The target was a diguanylate cyclase from Erysipelotrichales, possibly a single domain of it: MCLITLQDHSKFESDKEKNKQYMEKVMHKIQASLCNGLRIGDIVSRFSVNQFVVLLPTCNYENAVLAIDRVLRKVRYSLNSTNFTIEISMEEVTPKE

The starting design was an 83-residue minibinder: MIVRRRPRLPWQRRLPDGRPAYGVVLPVDNPDDVDPDAVEFLAPAFRRLLGLPPDEFDLIVFVAPDEDGRPAYHYVYRRKPPQ

Structure prediction before any mutation:
């Protein structure tokens, strides 16, 4: 289970308002990368204006980290000169026993 | 890539009456930014992932702070009372 958060680290609130259109553009790039790079059985959900929830039911923790890193590498590279970062929270789900 | 380890997002505990409960916690910056359709969509997805069939477990979804004090959406699946 993966929560992906796009963060704007701009210092001023007025800059954050200007960046909202750009943030939406980046969110669309993230969505396209996830949908194209993941399998049909995987779930990608736009949870909020700046978050995706991704479920990888056939991946263990290590493979899920590698897959998400690989899928998002190009978008993350395009953000290196910006105040935006992609934060990833990854949790392995233990099935009911 | 920056990967933050956080307290386990899925959790299991027992209710005061001994019935098991399972939870998923999704931290958010602003609860008003969350898509209500996504909230509804994820409920059955988490059920499948955790093995929590709807005929055995009730669901409540609510907004409250997480362990770090951040706003979060909580999915709590509680075993139904005996008939």
């Amino acid at each position: 289970m993966c929560l992906i958060t796009l963060q704007d680290h701009s210092k001023f609130e007025s800059d954050k308002e200007k960046n909202k259109q750009y943030m939406e553009k980046v969110m669309h790039k993230i969505q396209a990368s996830l949908c194209n790079g993941l399998r049909i059985g995987d779930i990608v959900s736009r949870f909020s204006v700046n978050q995706f929830v991704v479920l990888l039911p056939t991946c263990n923790y290590e493979n899920a980290v590698l897959a998400i890193d690989r899928v998002l590498r190009k978008v993350r590279y395009s953000l290196n000169s910006t105040n935006f970062t992609i934060e990833i929270s990854m949790e392995e789900v233990t099935p009911k026993e | 890539m920056i990967v933050r380890r956080r307290p386990r997002l899925p959790w299991q505990r027992r209710l005061p009456d001994g019935r098991p409960a399972y939870g998923v916690v999704l931290p958010v910056d602003n609860p008003d930014d969350v898509d209500p359709d996504a909230v509804e969509f994820l409920a059955p997805a988490f059920r499948r992932l955790l093995g929590l069939p709807p005929d055995e477990f009730d669901l409540i979804v609510f907004v409250a702070p997480d362990e770090d004090g951040r706003p979060a959406y909580h999915y709590v699946y509680r075993r139904k009372p005996p008939q």

The site centered on the target's strands, where M1, F47, V53 and L55 offered a hydrophobic surface, with I88, E91 and loop residue V93 also in contact. All binding effects below should be read as predictions from modeled structures, with nothing measured. Each step changed the best design so far, called the reference, and its changes were kept only where stated.

Benchmarked against the starting reference, the R8->F and Y73->E variant ranked lower for predicted binding. Binder loop residue R8 had formed a salt bridge with target E91, which phenylalanine traded for broader packing. Strand residue E73 still touched target F47, but a charge beside that ring may have been costly.

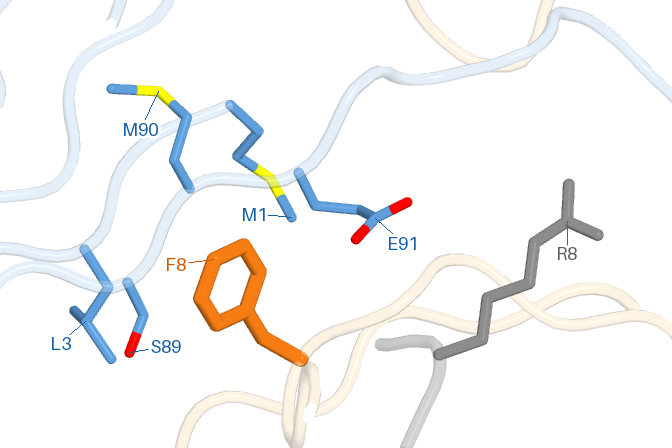
R8->F near target M1, L3 and E91, with the old binder laid onto the new pose (old side chain gray, new orange, target residues blue). The close-ups each come from a single predicted structure, whose polar contacts are dashed; the text follows the consensus of the predictions, so the two can differ.

Should R4->Y and P10->F be adopted, the prediction ran, the target would be held more tightly. Binder strand residue F10 still packed against target V93, and the backbones of binder positions 9 and 10 gained hydrogen bonds to target E91. Replacing proline frees a backbone NH, which may have helped. Binder Y4 lost the arginine's backbone bond to target I88. Both changes entered the reference.

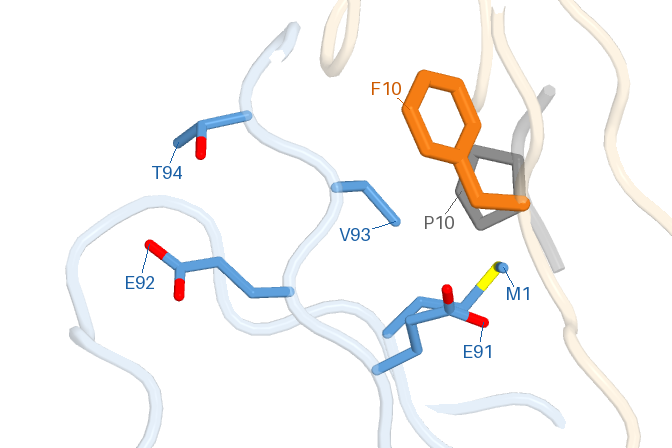
P10->F beside target M1, E91 and V93.

When L9->R, L26->F and L49->Y were introduced, predicted binding was greatly weakened. Binder loop residue L9 had packed against target M1, L3, S89 and E91, whereas arginine kept only the backbone bond to E91. Both new aromatics retained their contacts and added others, so lost packing at position 9 was a plausible cause.

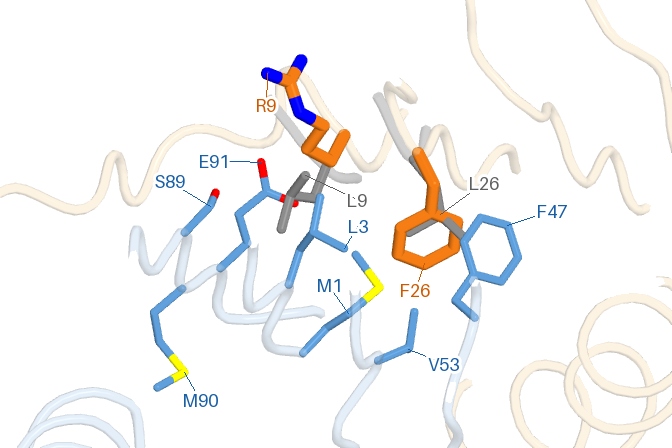
L9->R and L26->F among target M1, L3, F47 and V53.

D33->Y, A38->S and L42->A left the design a much weaker binder in the model. Shortening binder helix residue L42 removed its packing against target S45, F47 and V53, while binder loop positions 33 and 35 lost backbone bonds to target V49 and F47. A new hydrogen bond from S38 to the target's R46 backbone apparently could not compensate.

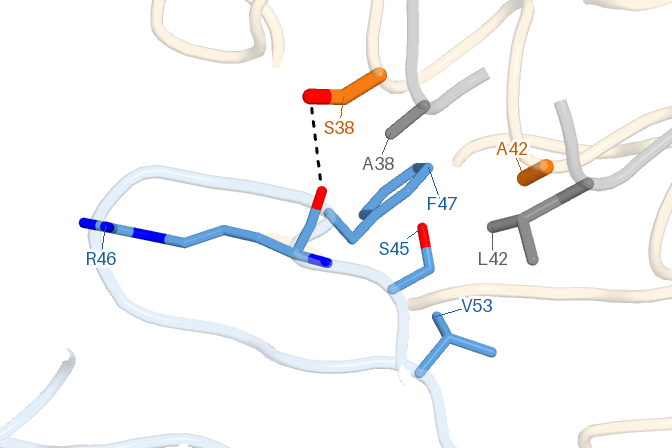
A38->S and L42->A facing target S45, R46, F47 and V53.

Predicted binding under P7->F, A45->G and Y73->F was impaired. Binder positions 7 and 45 only grazed the target before and after, and F73 stayed against target F47. These contacts explained little, although binder L9 and L49 lost packing with target E91 and L55, respectively.

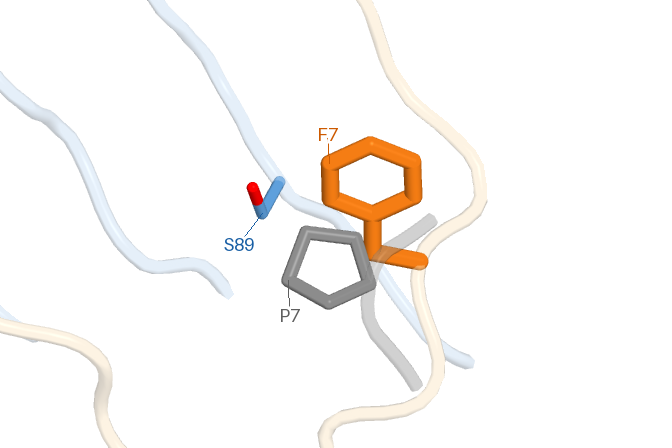
P7->F next to target S89.

Consider M1->I and P27->Y. They hurt predicted binding badly. The binder's M1 had only brushed target R76, while its loop residue P27 had made a backbone hydrogen bond to target Q51. The variant could not be placed reliably on the target, so its contacts were unknown.

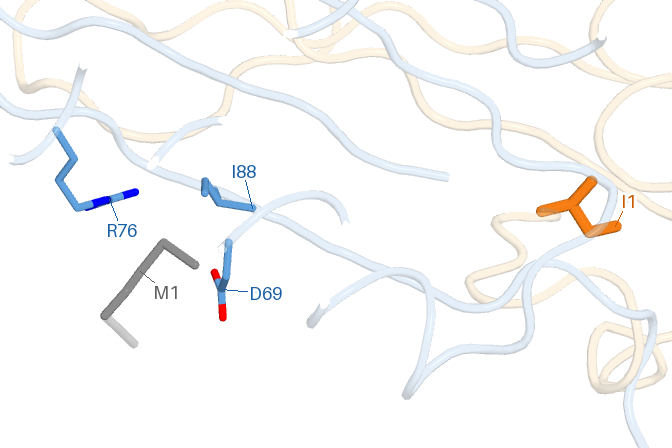
Binder M1->I near target D69, R76 and I88, with the variant laid onto the earlier pose.

Compared with the reference, the L9->N and D33->E variant ranked lower for predicted binding. Binder N9 gained a hydrogen bond to target S89 but kept packing only with target M1. Binder E33 preserved the contacts with target V49, which suggested that the polar side chain at position 9 was the costlier change.

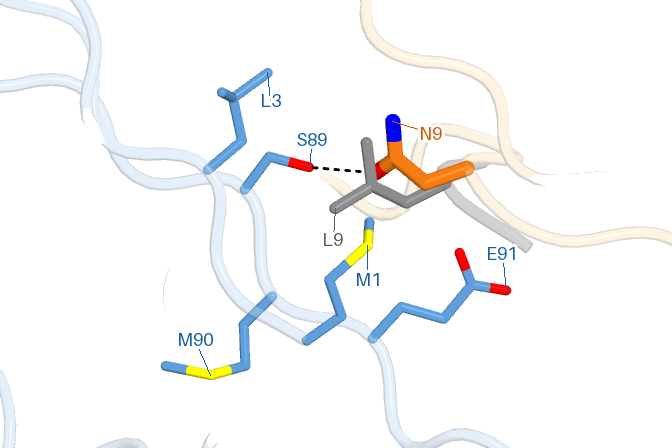
L9->N beside target M1, L3 and S89.

Were F10->Y, V24->S and L49->E adopted, the target was expected to be held far more weakly. Binder Y10 kept the phenylalanine's contacts, but strand residue S24 scarcely reached target M1. Helix residue E49 gave up leucine's packing against target L55, P57 and V93. Polar groups probably suited these greasy patches poorly.

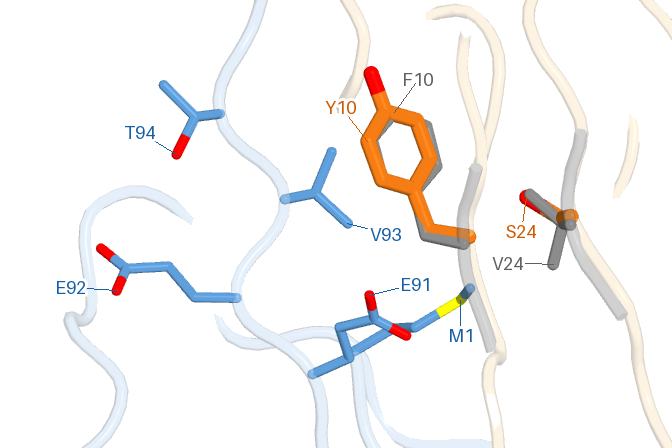
F10->Y and V24->S near target M1, E91 and V93.

When L9->F, Q12->E and V28->P went into the reference, predicted binding improved. Binder F9 covered target M1, L3, S89 and now M90, keeping its backbone bond to E91. Strand residue E12 exchanged packing near target P95 and K96 for a salt bridge with K96, and P28 stayed against target F47. The flat ring and the charge pair may both have helped, though neither was tested alone. All three changes were carried forward.

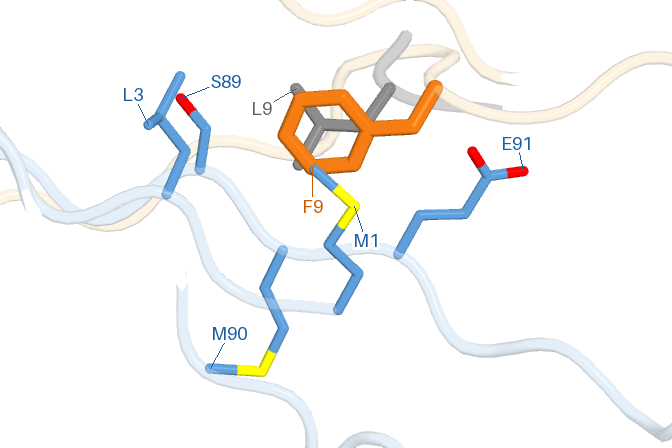
L9->F against target M1, L3, S89 and M90.

R5->L and F41->H left the design about as good a binder by prediction, and the reference stood. Binder strand position 5 lost its packing and its salt bridge with target E87 but kept backbone bonds to target I88 and M90. Helix position 41 let go of target I43 and S45. Those side-chain contacts appeared dispensable here.

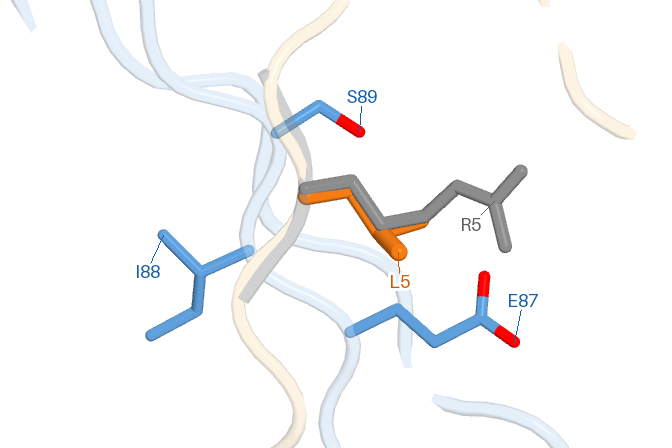
R5->L alongside target E87, I88 and S89.

Modeled binding under R5->M, P27->Y and L42->V was severely impaired. In the reference, binder R5 had paired with the target strand at I88 and M90, P27 had rested on target L3, and L42 on target V53. No trustworthy pose emerged. That also happened with the earlier P27->Y variant, casting suspicion on the tyrosine without isolating it.

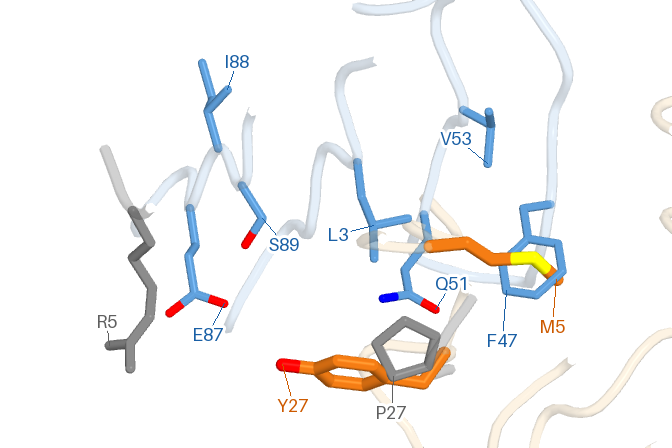
R5->M and P27->Y near target L3, F47, Q51 and E87, with the variant laid onto the earlier pose.

Next came F9->H, P28->A and A38->G. They hurt predicted binding. Binder H9 kept much of the ring's packing and hydrogen-bonded to target S89, but A28 and G38 no longer packed against target F47. Thinner cover there, or glycine's tendency to loosen a helix, could explain the decline.

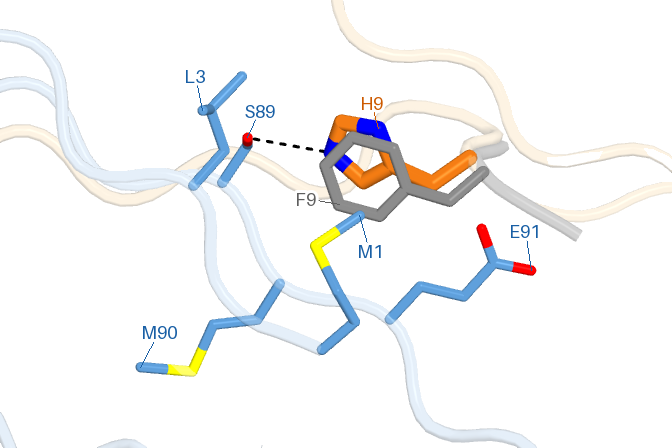
F9->H among target M1, L3, S89 and E91.

Benchmarked against the reference, the L26->Q and L50->F variant ranked far lower for predicted binding. Binder strand residue L26 had sat among target M1, L3, F47 and V53, and helix residue L50 against target V93 and K96. Glutamine may have been too polar for its surroundings, but without a dependable pose this remained conjecture.

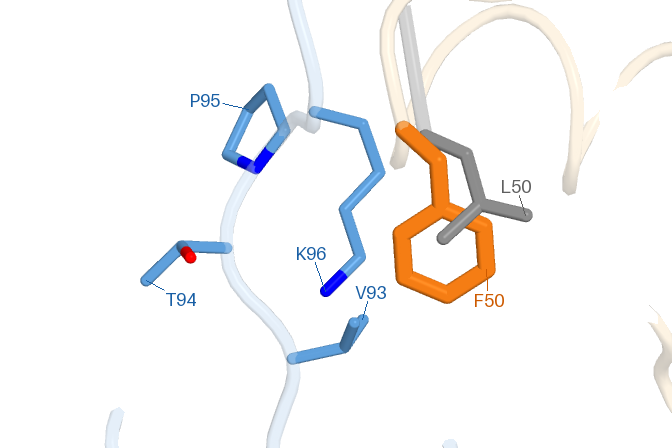
L50->F near target V93, P95 and K96, with the variant laid onto the earlier pose.

Should F9->W and R48->I be adopted, the model indicated, the target would be held much more weakly. Binder W9 extended its packing to target C2 and E91, while helix position 48 lost a faint contact with target I43. Elsewhere, binder L26 left target L3 and binder R5 lost its salt bridge. The larger ring may have displaced neighboring contacts.

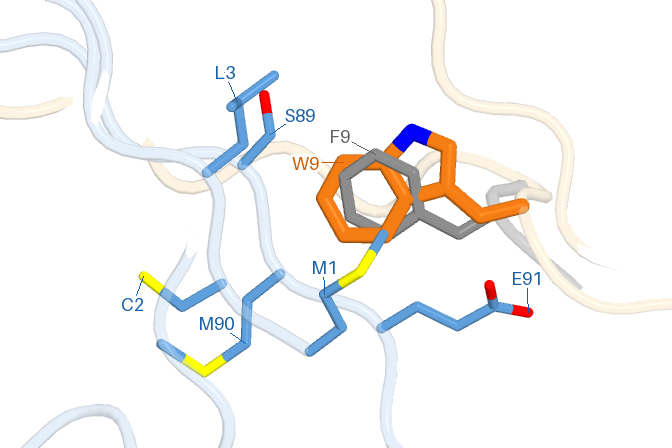
F9->W against target M1, C2, L3 and M90.

When V3->F and L52->I were introduced, predicted binding was weakened. Binder strand residue F3 kept the backbone bonds to target I86 and I88 and added packing on T85. Loop position 52 lost only a glancing contact with target K96. The contacts did not account for the result.

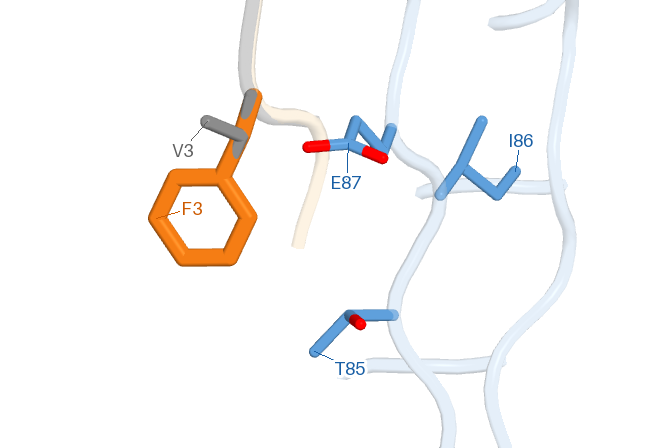
V3->F beside target T85, I86 and E87.

R5->I, R8->M and F57->L left a design predicted to bind more weakly. Binder I5 kept its backbone bonds and lost the salt bridge to target E87, as leucine had without evident cost. Binder positions 8 and 57 had been marginal contacts already. The cause was unclear, though binder L50 also came away from target V93.

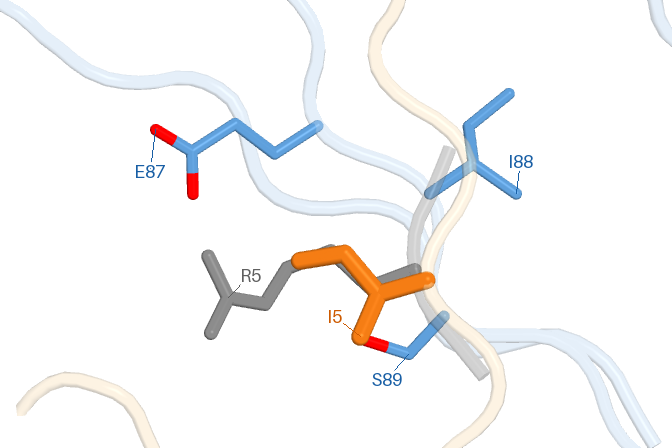
R5->I alongside target E87, I88 and S89.

Computed binding under P27->E and P28->W was sharply impaired. The binder's loop prolines had packed against target L3 and F47, which their replacements only skimmed. Neighboring binder D29 lost its contacts with target T5 and Q51, suggesting that the prolines had held the loop in shape.

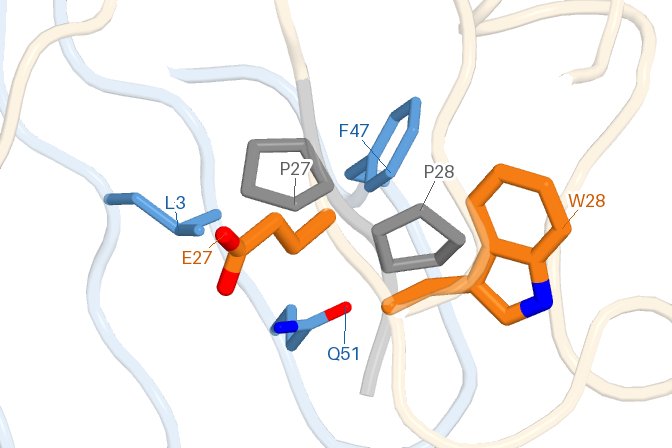
P27->E and P28->W near target L3, F47 and Q51.

Take R6->W and P20->R. They hurt predicted binding greatly. Binder loop residue W6 stayed on target Y61 and added a hydrogen bond, while strand position 20 made no lasting target contact in either form. The harm may have been indirect, since binder E12 lost its salt bridge to target K96, and binder I2 and P7 lost packing on target I86 and M90.

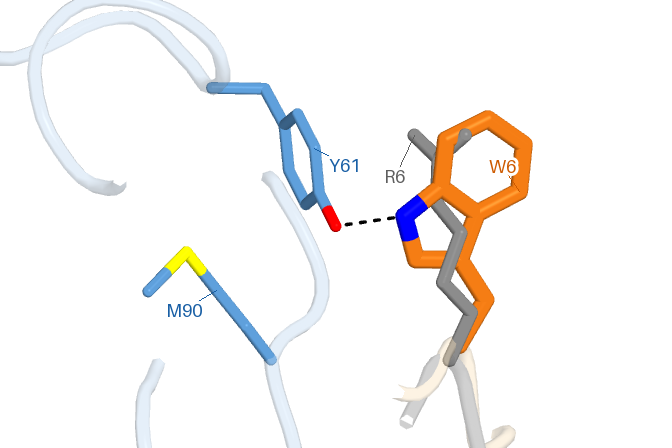
R6->W beside target Y61 and M90.

Set against the reference, the R6->N, F10->Y and V34->F variant ranked far lower for predicted binding. Binder N6 hardly reached target Y61, and Y10 lost target M1 and E91, including the backbone bond, while gaining K96. Loop residue F34 stayed on target F47. Tyrosine had kept that bond in an earlier step, so it could not be blamed alone.

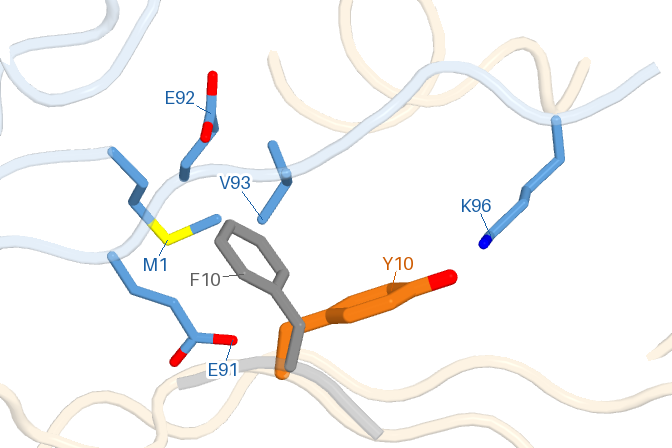
F10->Y near target M1, E91, V93 and K96.

The best design carried R4->Y, L9->F, P10->F, Q12->E and V28->P. It ranked far above the start for predicted binding, with a confidently modeled interface: MIVYRRPRFFWERRLPDGRPAYGVVLPPDNPDDVDPDAVEFLAPAFRRLLGLPPDEFDLIVFVAPDEDGRPAYHYVYRRKPPQ

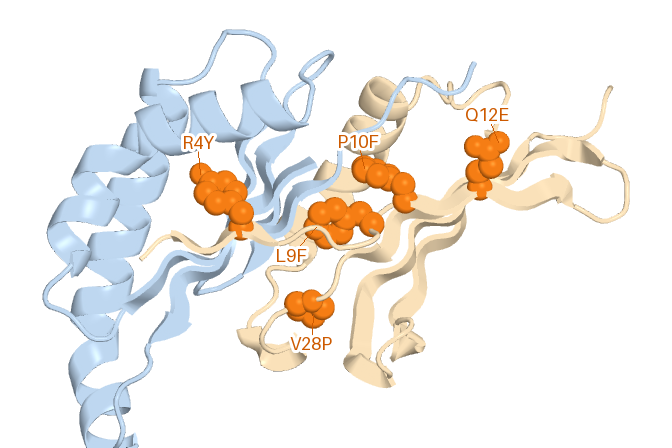
The final complex, with the target pale blue, the binder pale orange and side chains that differ from the start as orange spheres.

The predictions favored a binder whose N-terminal backbone paired with target I86, I88 and M90 and continued to E91 through positions 9 and 10. Phenylalanine at both positions covered target M1, L3 and V93. Alongside, binder Y4 packed against target V65, I88 and M90 and hydrogen-bonded to D69, while an acid at binder position 12 met target K96.

They also favored hydrophobic side chains at binder positions 26, 42, 46, 49 and 50, spread over target F47, V53, L55 and V93. Prolines at binder positions 27 and 28 led into a loop whose backbone bonded to target F47 and V49. Because changes always came in groups, the cautions remained inferences: avoid polar or shortened replacements for the interface leucines, polar or oversized residues at position 9, tyrosine at 10, and bulky residues at 27 and 28. Extra contacts at one position often accompanied weaker predicted binding when established ones were lost elsewhere.